Student: The target is a response regulator receiver domain-containing protein from Ohtaekwangia.

Target sequence: MTKKIMVVEDTPDLLQHVTDFLTMEGYDVEPCANGHEAYKRLVYSIPDLIITDLLMPKLDGFALIEKIAQDKMMRNIPIAIFSAKPPHENEARALSLNVKAFIKKPCSLDDLHEVIKSILDK

Starting nanobody, numbered sequentially along the chain: QVQLVESGGGVVQTGDSLMLSCTVSGHTFGDYAVGWFRQTPRKQREFVAAIRLLDGSTIYGNSVKGRFTVSRDNAKNMVYLRMNSLKPEDTAVYFCAVSKLGIMAVDLQDLYNYWGQGTQVTVSS

Backbone model:
């Protein structure tokens, strides 16, 4: 079965670049520009993995993760955080969900793919 | 190439503090992360904490939040785990491990390329 990956990223060029790369690698990619859009889509479709930034307009990545944790249908979705900023006092919030990795930007697409494979192929 | 040696384990009482050390030798330049894990005979290996060596970023497991602190001394090639307010539930063999590429993986143990042999911590009531 084709794995579905939701990518939540508010930088349009990066979102497109990651989406194109992962699509070429054979994934079904659902790009979202912010946490609000991501949460709305999660009501209708549960991905195999969510890759999300932390600092986003409307609904930031921590708020998205917390909303996912509160929903029985969503709380087991694996999450990888892909962010330019290190976790601070919110690190316990991130680890109260099914967060598998923190990946600091910049990161090559090949390295991102290694993390994705580690989550999805196991 | 990278070698890890844990030290500082021992037997302590509930409420005590203990500091573990991980000596990281070999090719450690670049963007690496060091993770601490612990293992009891009856449970899967549990993530404790991680630190990214380049910038000092840290992540902590939920069971140790607020009680444990991970830190680094790059000049000495050392990573430390300070454990405060120890509980019998903290009894385990503690391992340090290195993840290349600065990835602080929580439960993706295959992303940690090098592992130490472990040091025993026993917390008596």
């Amino acid at each position: 079965m084709t794995k579905k990956i939701m990518v939540v990223e508010d930088t349009p060029d990066l979102l497109q670049h990651v989406t194109d790369f992962l699509t070429m690698e054979g994934y079904d990619v659902e790009p979202c520009a912010n946490g609000h859009e991501a949460y709305k889509r999660l009501v209708y479709s549960i991905p195999d993995l969510i890759i999300t930034d932390l600092l986003m307009p409307k609904l930031d990545g921590f708020a998205l993760i917390e909303k996912i944790a509160q929903d029985k249908m969503m709380r087991n979705i694996p999450i990888a955080i892909f962010s330019a900023k290190p976790p601070h006092e919110n690190e316990a919030r991130a680890l109260s969900l099914n967060v598998k990795a923190f990946i600091k930007k910049p990161c090559s697409l090949d390295d991102l793919h290694e993390v994705i494979k580690s989550i999805l192929d196991k | 190439q990278v070698q890890l040696v844990e030290s500082g384990g021992g037997v302590v009482q509930t409420g005590d503090s203990l500091m573990l050390s991980c000596t990281v030798s070999g090719h450690t330049f670049g963007d690496y992360a060091v993770g601490w894990f612990r293992q009891t005979p009856r449970k899967q290996r549990e993530f404790v904490a991680a630190i990214r060596l380049l910038d000092g970023s840290t992540i902590y497991g939920n069971s140790v939040k607020g009680r444990f602190t991970v830190s680094r001394d790059n000049a000495k090639n050392m990573v430390y785990l300070r454990m405060n307010s120890l509980k019998p539930e903290d009894t385990a063999v503690y391992f340090c491990a290195v993840s290349k590429l600065g990835i602080m993986a929580v439960d993706l143990q295959d992303l940690y390329n090098y592992w130490g042999q472990g040091t025993q911590v026993t917390v008596s009531s």

Tutor: However believable they seem, all the structures and binding effects here are computed rather than measured.

Student: What happens with glutamate in place of each of Met104, Asp107 and Leu108, in the binder's CDR3?

Tutor: Predicted binding is reduced, so the starting design remains the running best. There, Met104 lies against target Phe102 and shares a backbone hydrogen bond with it, Asp107 forms a salt bridge with target Lys100, and Leu108 nestles among target Lys100, Ser118 and Ile119. The mutant cannot be placed reliably. Putting charges where hydrophobic side chains sat is probably costly, but the three effects cannot be separated.

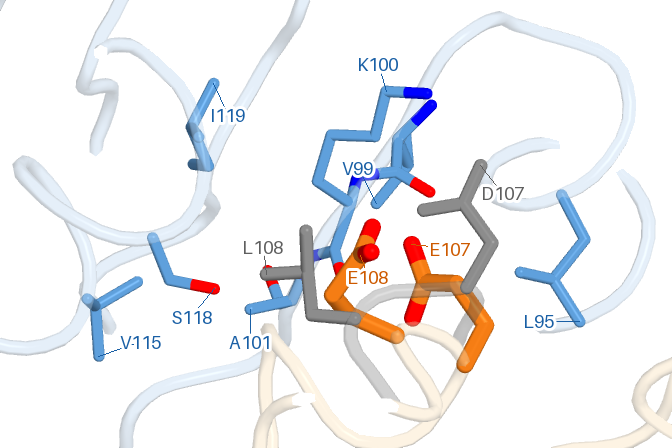
Glutamates in place of binder Leu108 and Asp107, overlaid on the earlier pose near target Lys100, Ser118 and Ile119, with old side chains gray, new ones orange and target residues blue. Throughout, dashed lines are the polar contacts of just the one model drawn; the discussion ignores those that don't recur across predictions.

Student: How about leucine in place of Asp107, phenylalanine in place of Leu108 and serine in place of Asp110?

Tutor: These reduce predicted binding and leave the pose uncertain. Leucine cannot keep the salt bridge to target Lys100, phenylalanine needs more room beside target Ile119, and serine may fall short of the hydrogen bond that Asp110 makes to target Ser118. Any of these could contribute.

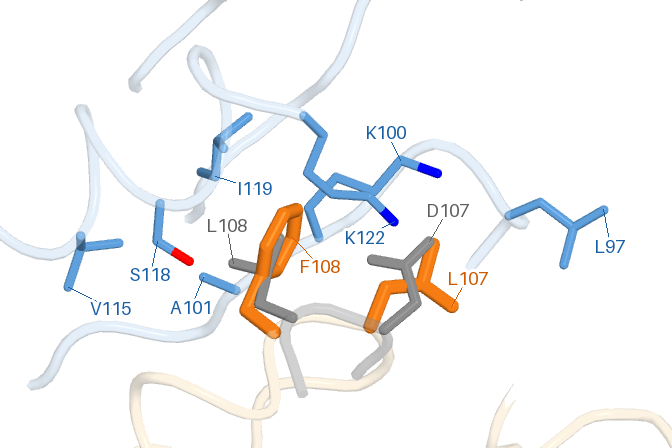
Phenylalanine in place of binder Leu108 and leucine in place of Asp107, near target Lys100, Ser118 and Ile119.

Student: And tryptophan in place of the binder's Ile103, phenylalanine in place of Leu108 and tyrosine in place of Asp110?

Tutor: Again, predicted binding is reduced. In the running best, the binder's Ile103 rests on target Val115, while Leu108 and Asp110 meet the same helix at Ser118. Three aromatic rings may crowd that surface, although there is no dependable pose to confirm it.

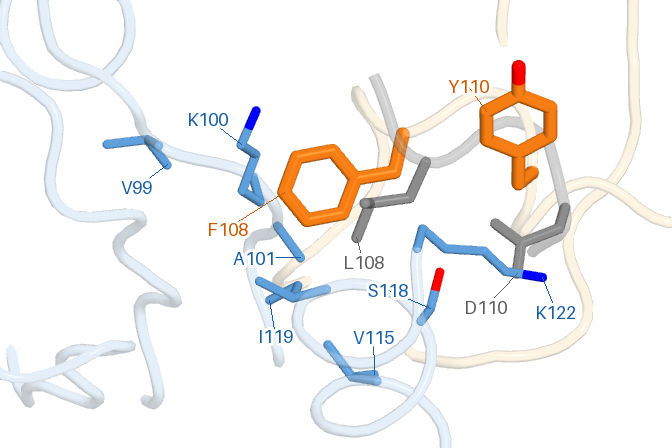
Phenylalanine in place of binder Leu108 and tyrosine in place of Asp110, overlaid on the earlier pose near target Ser118 and Ile119.

Student: What does glutamate in place of Asp107 do alone?

Tutor: It reduces predicted binding. Glutamate keeps the charge that pairs with target Lys100, yet the mutant has no well-defined placement. The extra methylene may disturb the local geometry, which suggests that charge alone is not enough here.

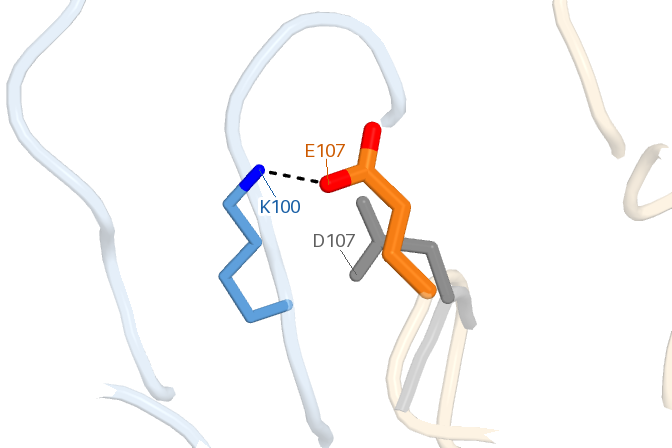
Glutamate in place of binder Asp107, beside target Lys100.

Student: What about leucine in place of Ser57, in CDR2?

Tutor: Predicted binding is improved, and this mutant becomes the running best. Serine only grazes target Pro86, whereas leucine lies against target Pro87 and Phe102, nonpolar partners that suit it.

The pose also shifts. Binder Asp31 gains a salt bridge with target Lys104, binder Lys100 gains one with target Glu114, and binder Gly102 forms a backbone hydrogen bond with target Lys104. Binder Arg52 loses its contact with that similarly charged lysine, and Asp107 loses its salt bridge to target Lys100. The benefit may come from this rearrangement as much as from leucine's own contacts.

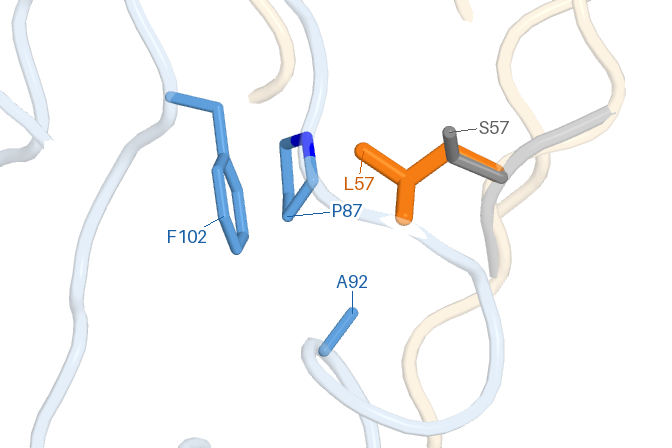
Leucine in place of binder Ser57, with the old binder overlaid on the new pose, near target Pro87, Ala92 and Phe102.

Student: With Leu57 carried forward, what does serine in place of Asp110 give?

Tutor: Reduced predicted binding. Asp110 hydrogen-bonds to target Ser118, and with serine the complex is no longer clearly defined. A shorter, neutral side chain is presumably a poorer partner for that hydroxyl.

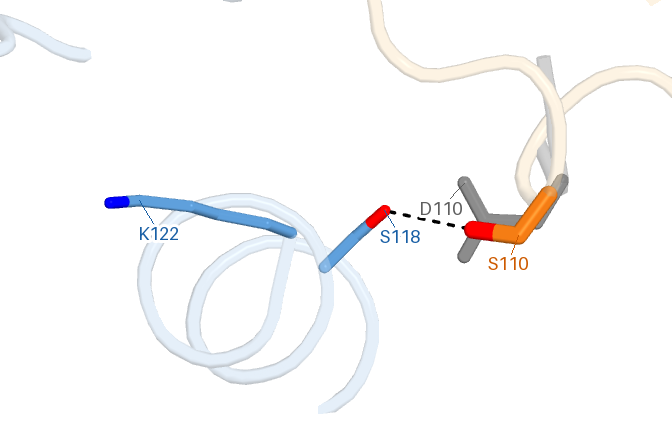
Serine in place of binder Asp110, near target Ser118 and Lys122.

Student: And lysine in place of Met104?

Tutor: Predicted binding is greatly reduced. Methionine sits against target Phe102, on a strand, while their backbones pair. Lysine could in principle make the same backbone bond, so the likelier problem is its charge on a nonpolar surface. No trustworthy pose emerges.

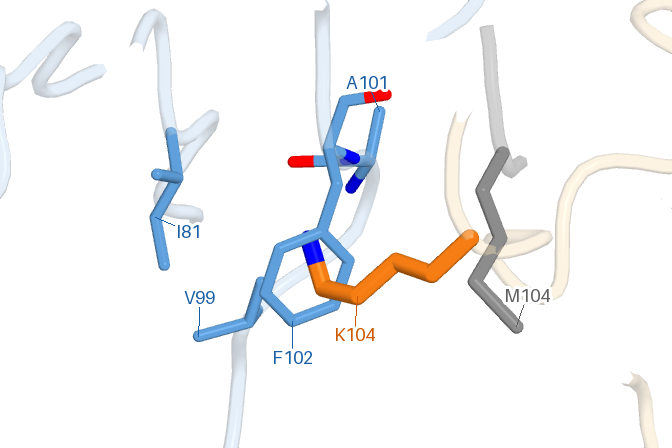
Lysine in place of binder Met104, overlaid on the earlier pose near target Ile81, Val99 and Phe102.

Student: How does glycine in place of Leu111, in CDR3, fare?

Tutor: It sharply reduces predicted binding. Leu111 covers Glu114, Val115 and Ser118 on the target helix. Glycine removes that side chain and loosens the backbone, either of which could explain why the mutant finds no settled position.

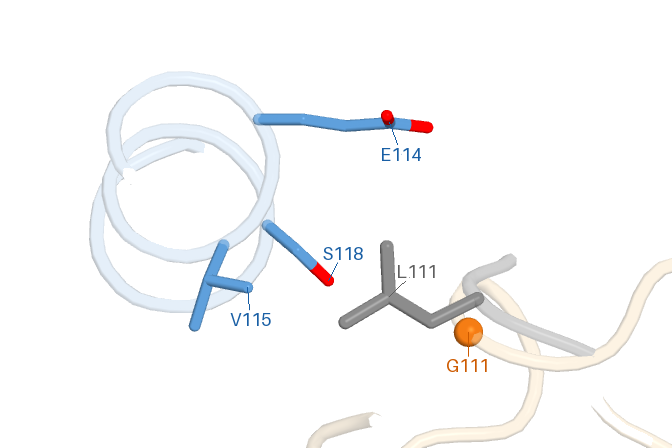
Glycine in place of binder Leu111, overlaid on the earlier pose near target Glu114, Val115 and Ser118.

Student: What about valine in place of Gly102, in the same loop?

Tutor: There is a large reduction in predicted binding. Gly102 pairs its backbone with that of target Lys104, while the valine mutant's placement is unclear. A branched side chain may not fit there, or the loop may need backbone angles that only glycine adopts easily.

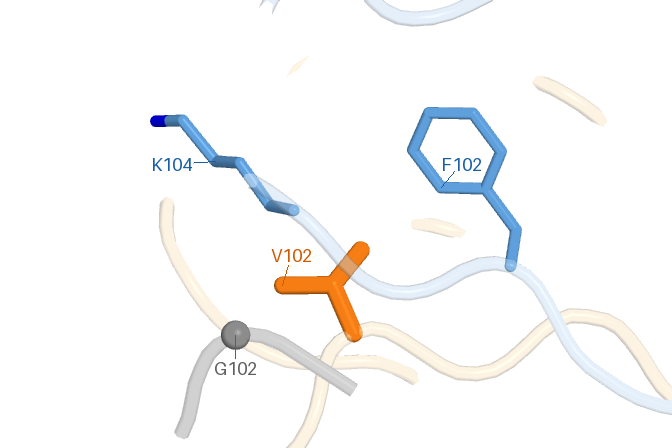
Valine in place of binder Gly102, near target Phe102 and Lys104.

Student: Suppose the binder has alanine in place of Val106, proline in place of Leu108 and glutamate in place of Asp110?

Tutor: Then predicted binding is much reduced, with no reliable pose. Val106 leans on target Lys100 and shares a backbone hydrogen bond with it. Alanine offers less surface, proline constrains the loop and lacks leucine's reach toward target Ile119, and glutamate lengthens the partner of target Ser118. Which matters most is unresolved.

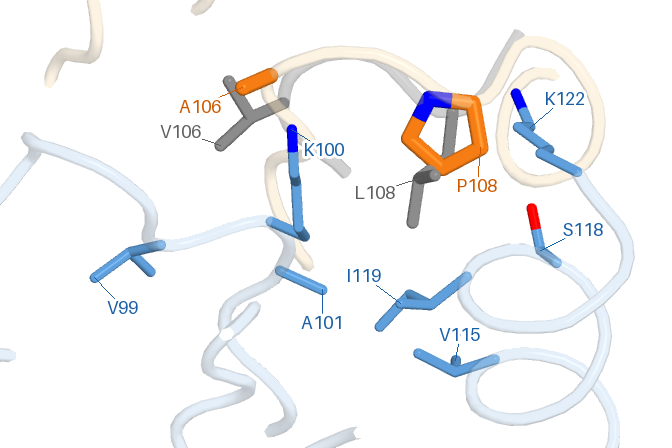
Proline in place of binder Leu108 and alanine in place of Val106, overlaid on the earlier pose near target Lys100, Ser118 and Ile119.

Student: And tyrosine in place of Leu108, by itself?

Tutor: That substitution greatly reduces predicted binding. Leucine fits between target Lys100, Ser118 and Ile119, and a larger, rigid ring with a polar tip probably suits that space poorly. The mutant's own contacts are too uncertain to describe.

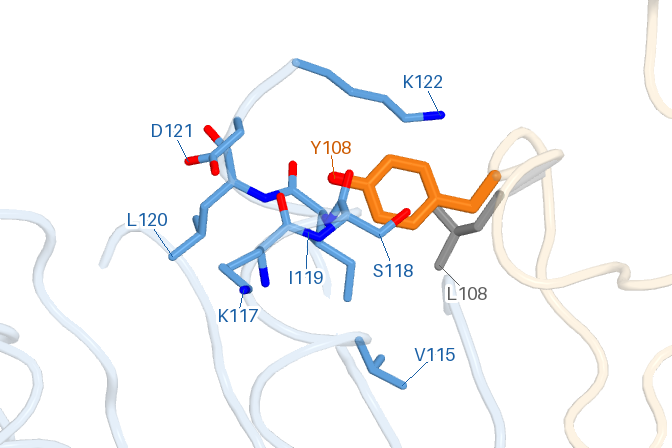
Tyrosine in place of binder Leu108, overlaid on the earlier pose near target Ser118, Ile119 and Lys122.

Student: What comes of serine in place of Leu57, proline in place of Thr58 and asparagine in place of Ser99?

Tutor: Together they improve predicted binding, and all three enter the running best. In CDR2, the restored Ser57 touches target Pro86 and Pro87, where leucine touches Pro87 and Phe102. Pro58 rests against target Glu89, whereas threonine has no lasting contact. Position 99, in CDR3, has none with either residue.

Elsewhere, binder Arg52 meets target Lys104, binder Leu101 meets target Asp111, and binder Ile103 meets the target's own Ile103. The salt bridges from binder Asp31 and Lys100 disappear, as does Gly102's backbone bond, so these seem dispensable. Proline may stiffen CDR2 in a useful shape, but no single substitution can take the credit.

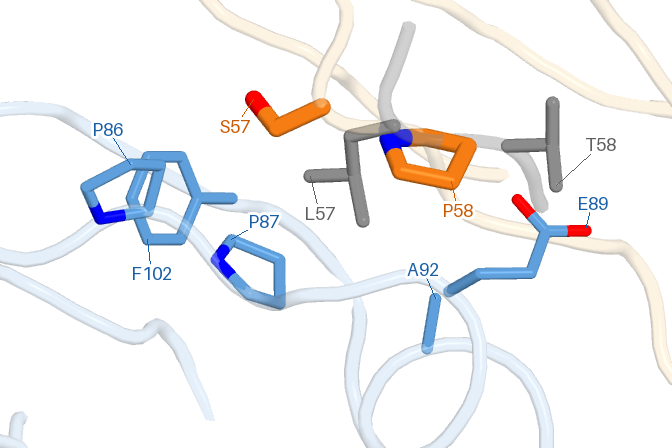
Serine in place of binder Leu57 and proline in place of Thr58, near target Pro86, Pro87 and Glu89.

Student: On that background, what about tyrosine in place of Leu111?

Tutor: Predicted binding is strongly reduced. Leucine sits on target Val115 and Ser118, and tyrosine yields no convincing arrangement. Since glycine also does badly, this position appears to favor a medium-sized aliphatic side chain.

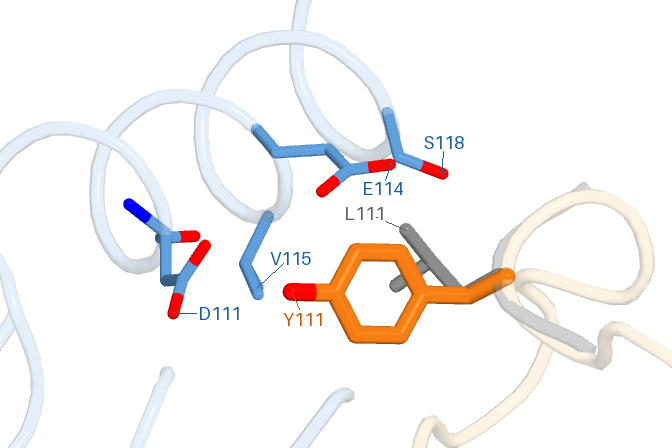
Tyrosine in place of binder Leu111, overlaid on the earlier pose near target Glu114, Val115 and Ser118.

Student: How about tryptophan in place of Leu53, in CDR2?

Tutor: This improves predicted binding, so Trp53 joins the running best. Neither residue touches the target consistently, and the contacts do not explain the gain.

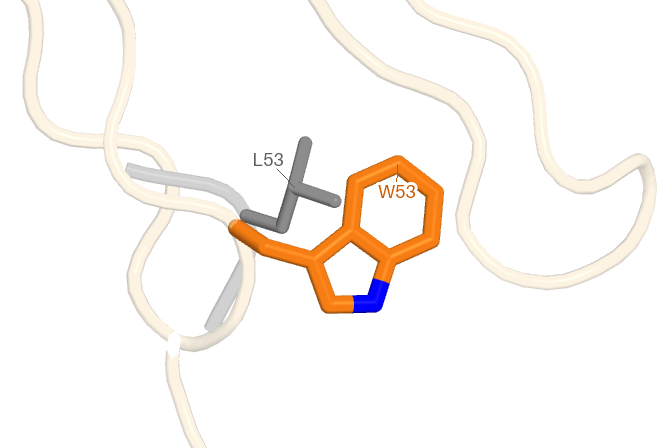
Tryptophan in place of binder Leu53, with no target residue close enough to draw.

Student: What does arginine in place of Ser57 do?

Tutor: It greatly reduces predicted binding. Serine contacts target Pro86 and Pro87, but arginine keeps only Pro86. Binder Pro58, which by now rests on target Ala92, loses that contact, and framework Tyr60 loses both its hydrogen bond and its packing with target Glu89. New contacts from binder Ile59 to target Phe102 and binder Val106 to target Leu95 apparently do not compensate.

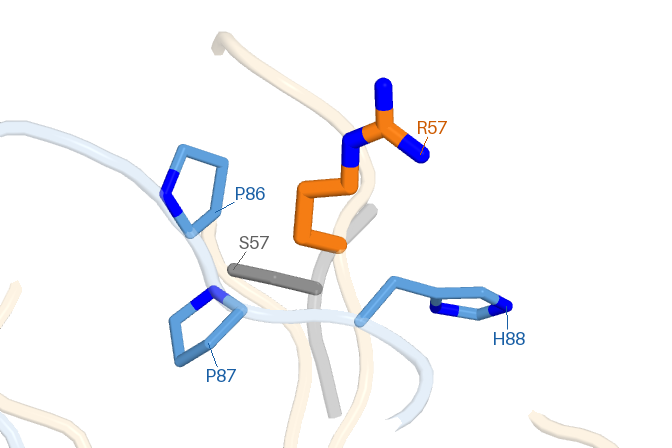
Arginine in place of binder Ser57, near target Pro86, Pro87 and His88.

Student: And isoleucine in place of Ser57?

Tutor: Here too, predicted binding is greatly reduced. Isoleucine keeps both target prolines, and binder Ile59 gains target Phe102, but the same Pro58 and Tyr60 contacts vanish. Leucine helps at position 57 in the starting design, so bulk is not harmful in every setting. More likely, once Pro58 and Tyr60 sit against the target helix, a larger neighbor displaces them.

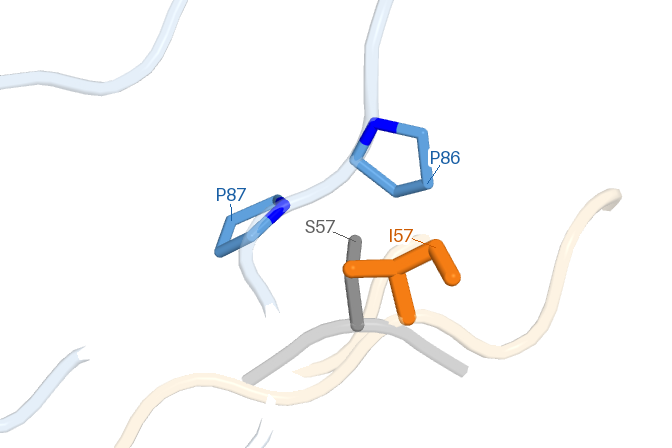
Isoleucine in place of binder Ser57, near target Pro86 and Pro87.

Student: What happens with alanine in place of Leu101, in CDR3?

Tutor: Predicted binding is improved, and Ala101 is kept in the running best. Leucine presses on target Asp111, which alanine hardly reaches. Binder Leu111 gains contact with target Glu114, while Tyr60 stops packing against target Glu89. A hydrophobic side chain is a poor partner for a carboxylate, so trimming it may leave that charge better hydrated.

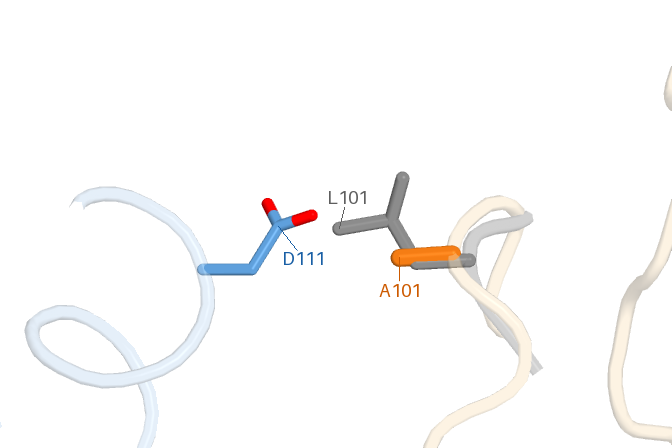
Alanine in place of binder Leu101, beside target Asp111.

Student: What about serine in place of Gly30, in CDR1?

Tutor: Predicted binding is essentially unchanged, and the running best keeps glycine. Neither residue holds a contact with the target. Binder Tyr60 regains its packing against target Glu89, without evident benefit.

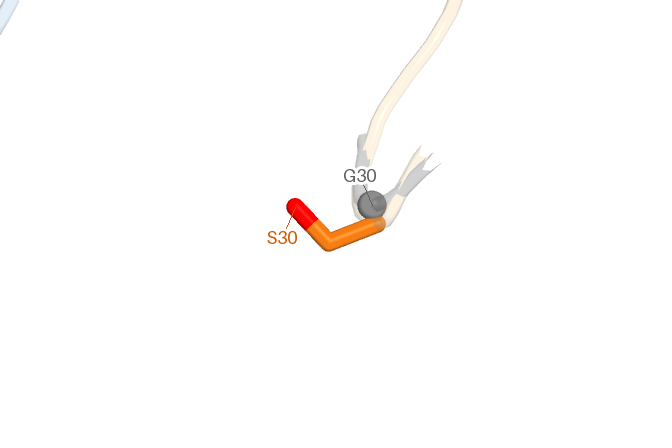
Serine in place of binder Gly30, with no target residue near enough to show.

Student: Which design is best overall?

Tutor: The one with tryptophan in place of Leu53, proline in place of Thr58, asparagine in place of Ser99 and alanine in place of Leu101. Its predicted binding is greatly improved over the start, and its interface is modelled with confidence.

Its sequence: QVQLVESGGGVVQTGDSLMLSCTVSGHTFGDYAVGWFRQTPRKQREFVAAIRWLDGSPIYGNSVKGRFTVSRDNAKNMVYLRMNSLKPEDTAVYFCAVNKAGIMAVDLQDLYNYWGQGTQVTVSS

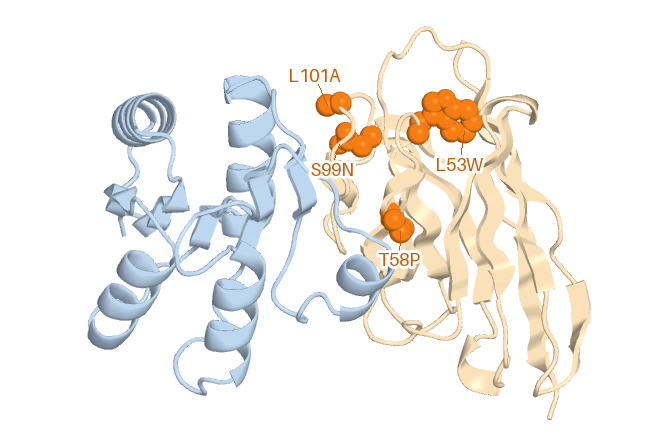
The whole final complex, with the target pale blue, the binder pale orange and side chains that differ from the start as orange spheres.

Student: So what does this target want from a binder?

Tutor: The predictions favor a CDR3 that pairs its backbone with the target's, through binder Met104 to target Phe102 and binder Val106 to target Lys100, with nonpolar side chains at both binder positions. Against the target helix bearing Val115, Ser118 and Ile119, they favor the binder's aliphatic Ile103, Leu108 and Leu111, plus Asp110 as a hydrogen-bond partner for target Ser118.

CDR2 and the framework supply a second patch. Binder Asp55 forms a salt bridge with target Lys104, and binder Ser57, Pro58 and Ile59 lie on target Pro86, Ala92 and Leu95. Framework Tyr60 hydrogen-bonds to target Glu89, while framework Lys65, Phe68 and Thr69 engage target Arg93, though no mutant tests these framework residues.

In the binder, the predictions also prefer small residues at 101 and 102, aspartate at 107 and, for unexplained reasons, tryptophan at 53. They argue against charge at 104, tyrosine at 108 or 111, glycine at 111, serine at 110, and a large side chain at 57 once Pro58 and Tyr60 are seated on the target.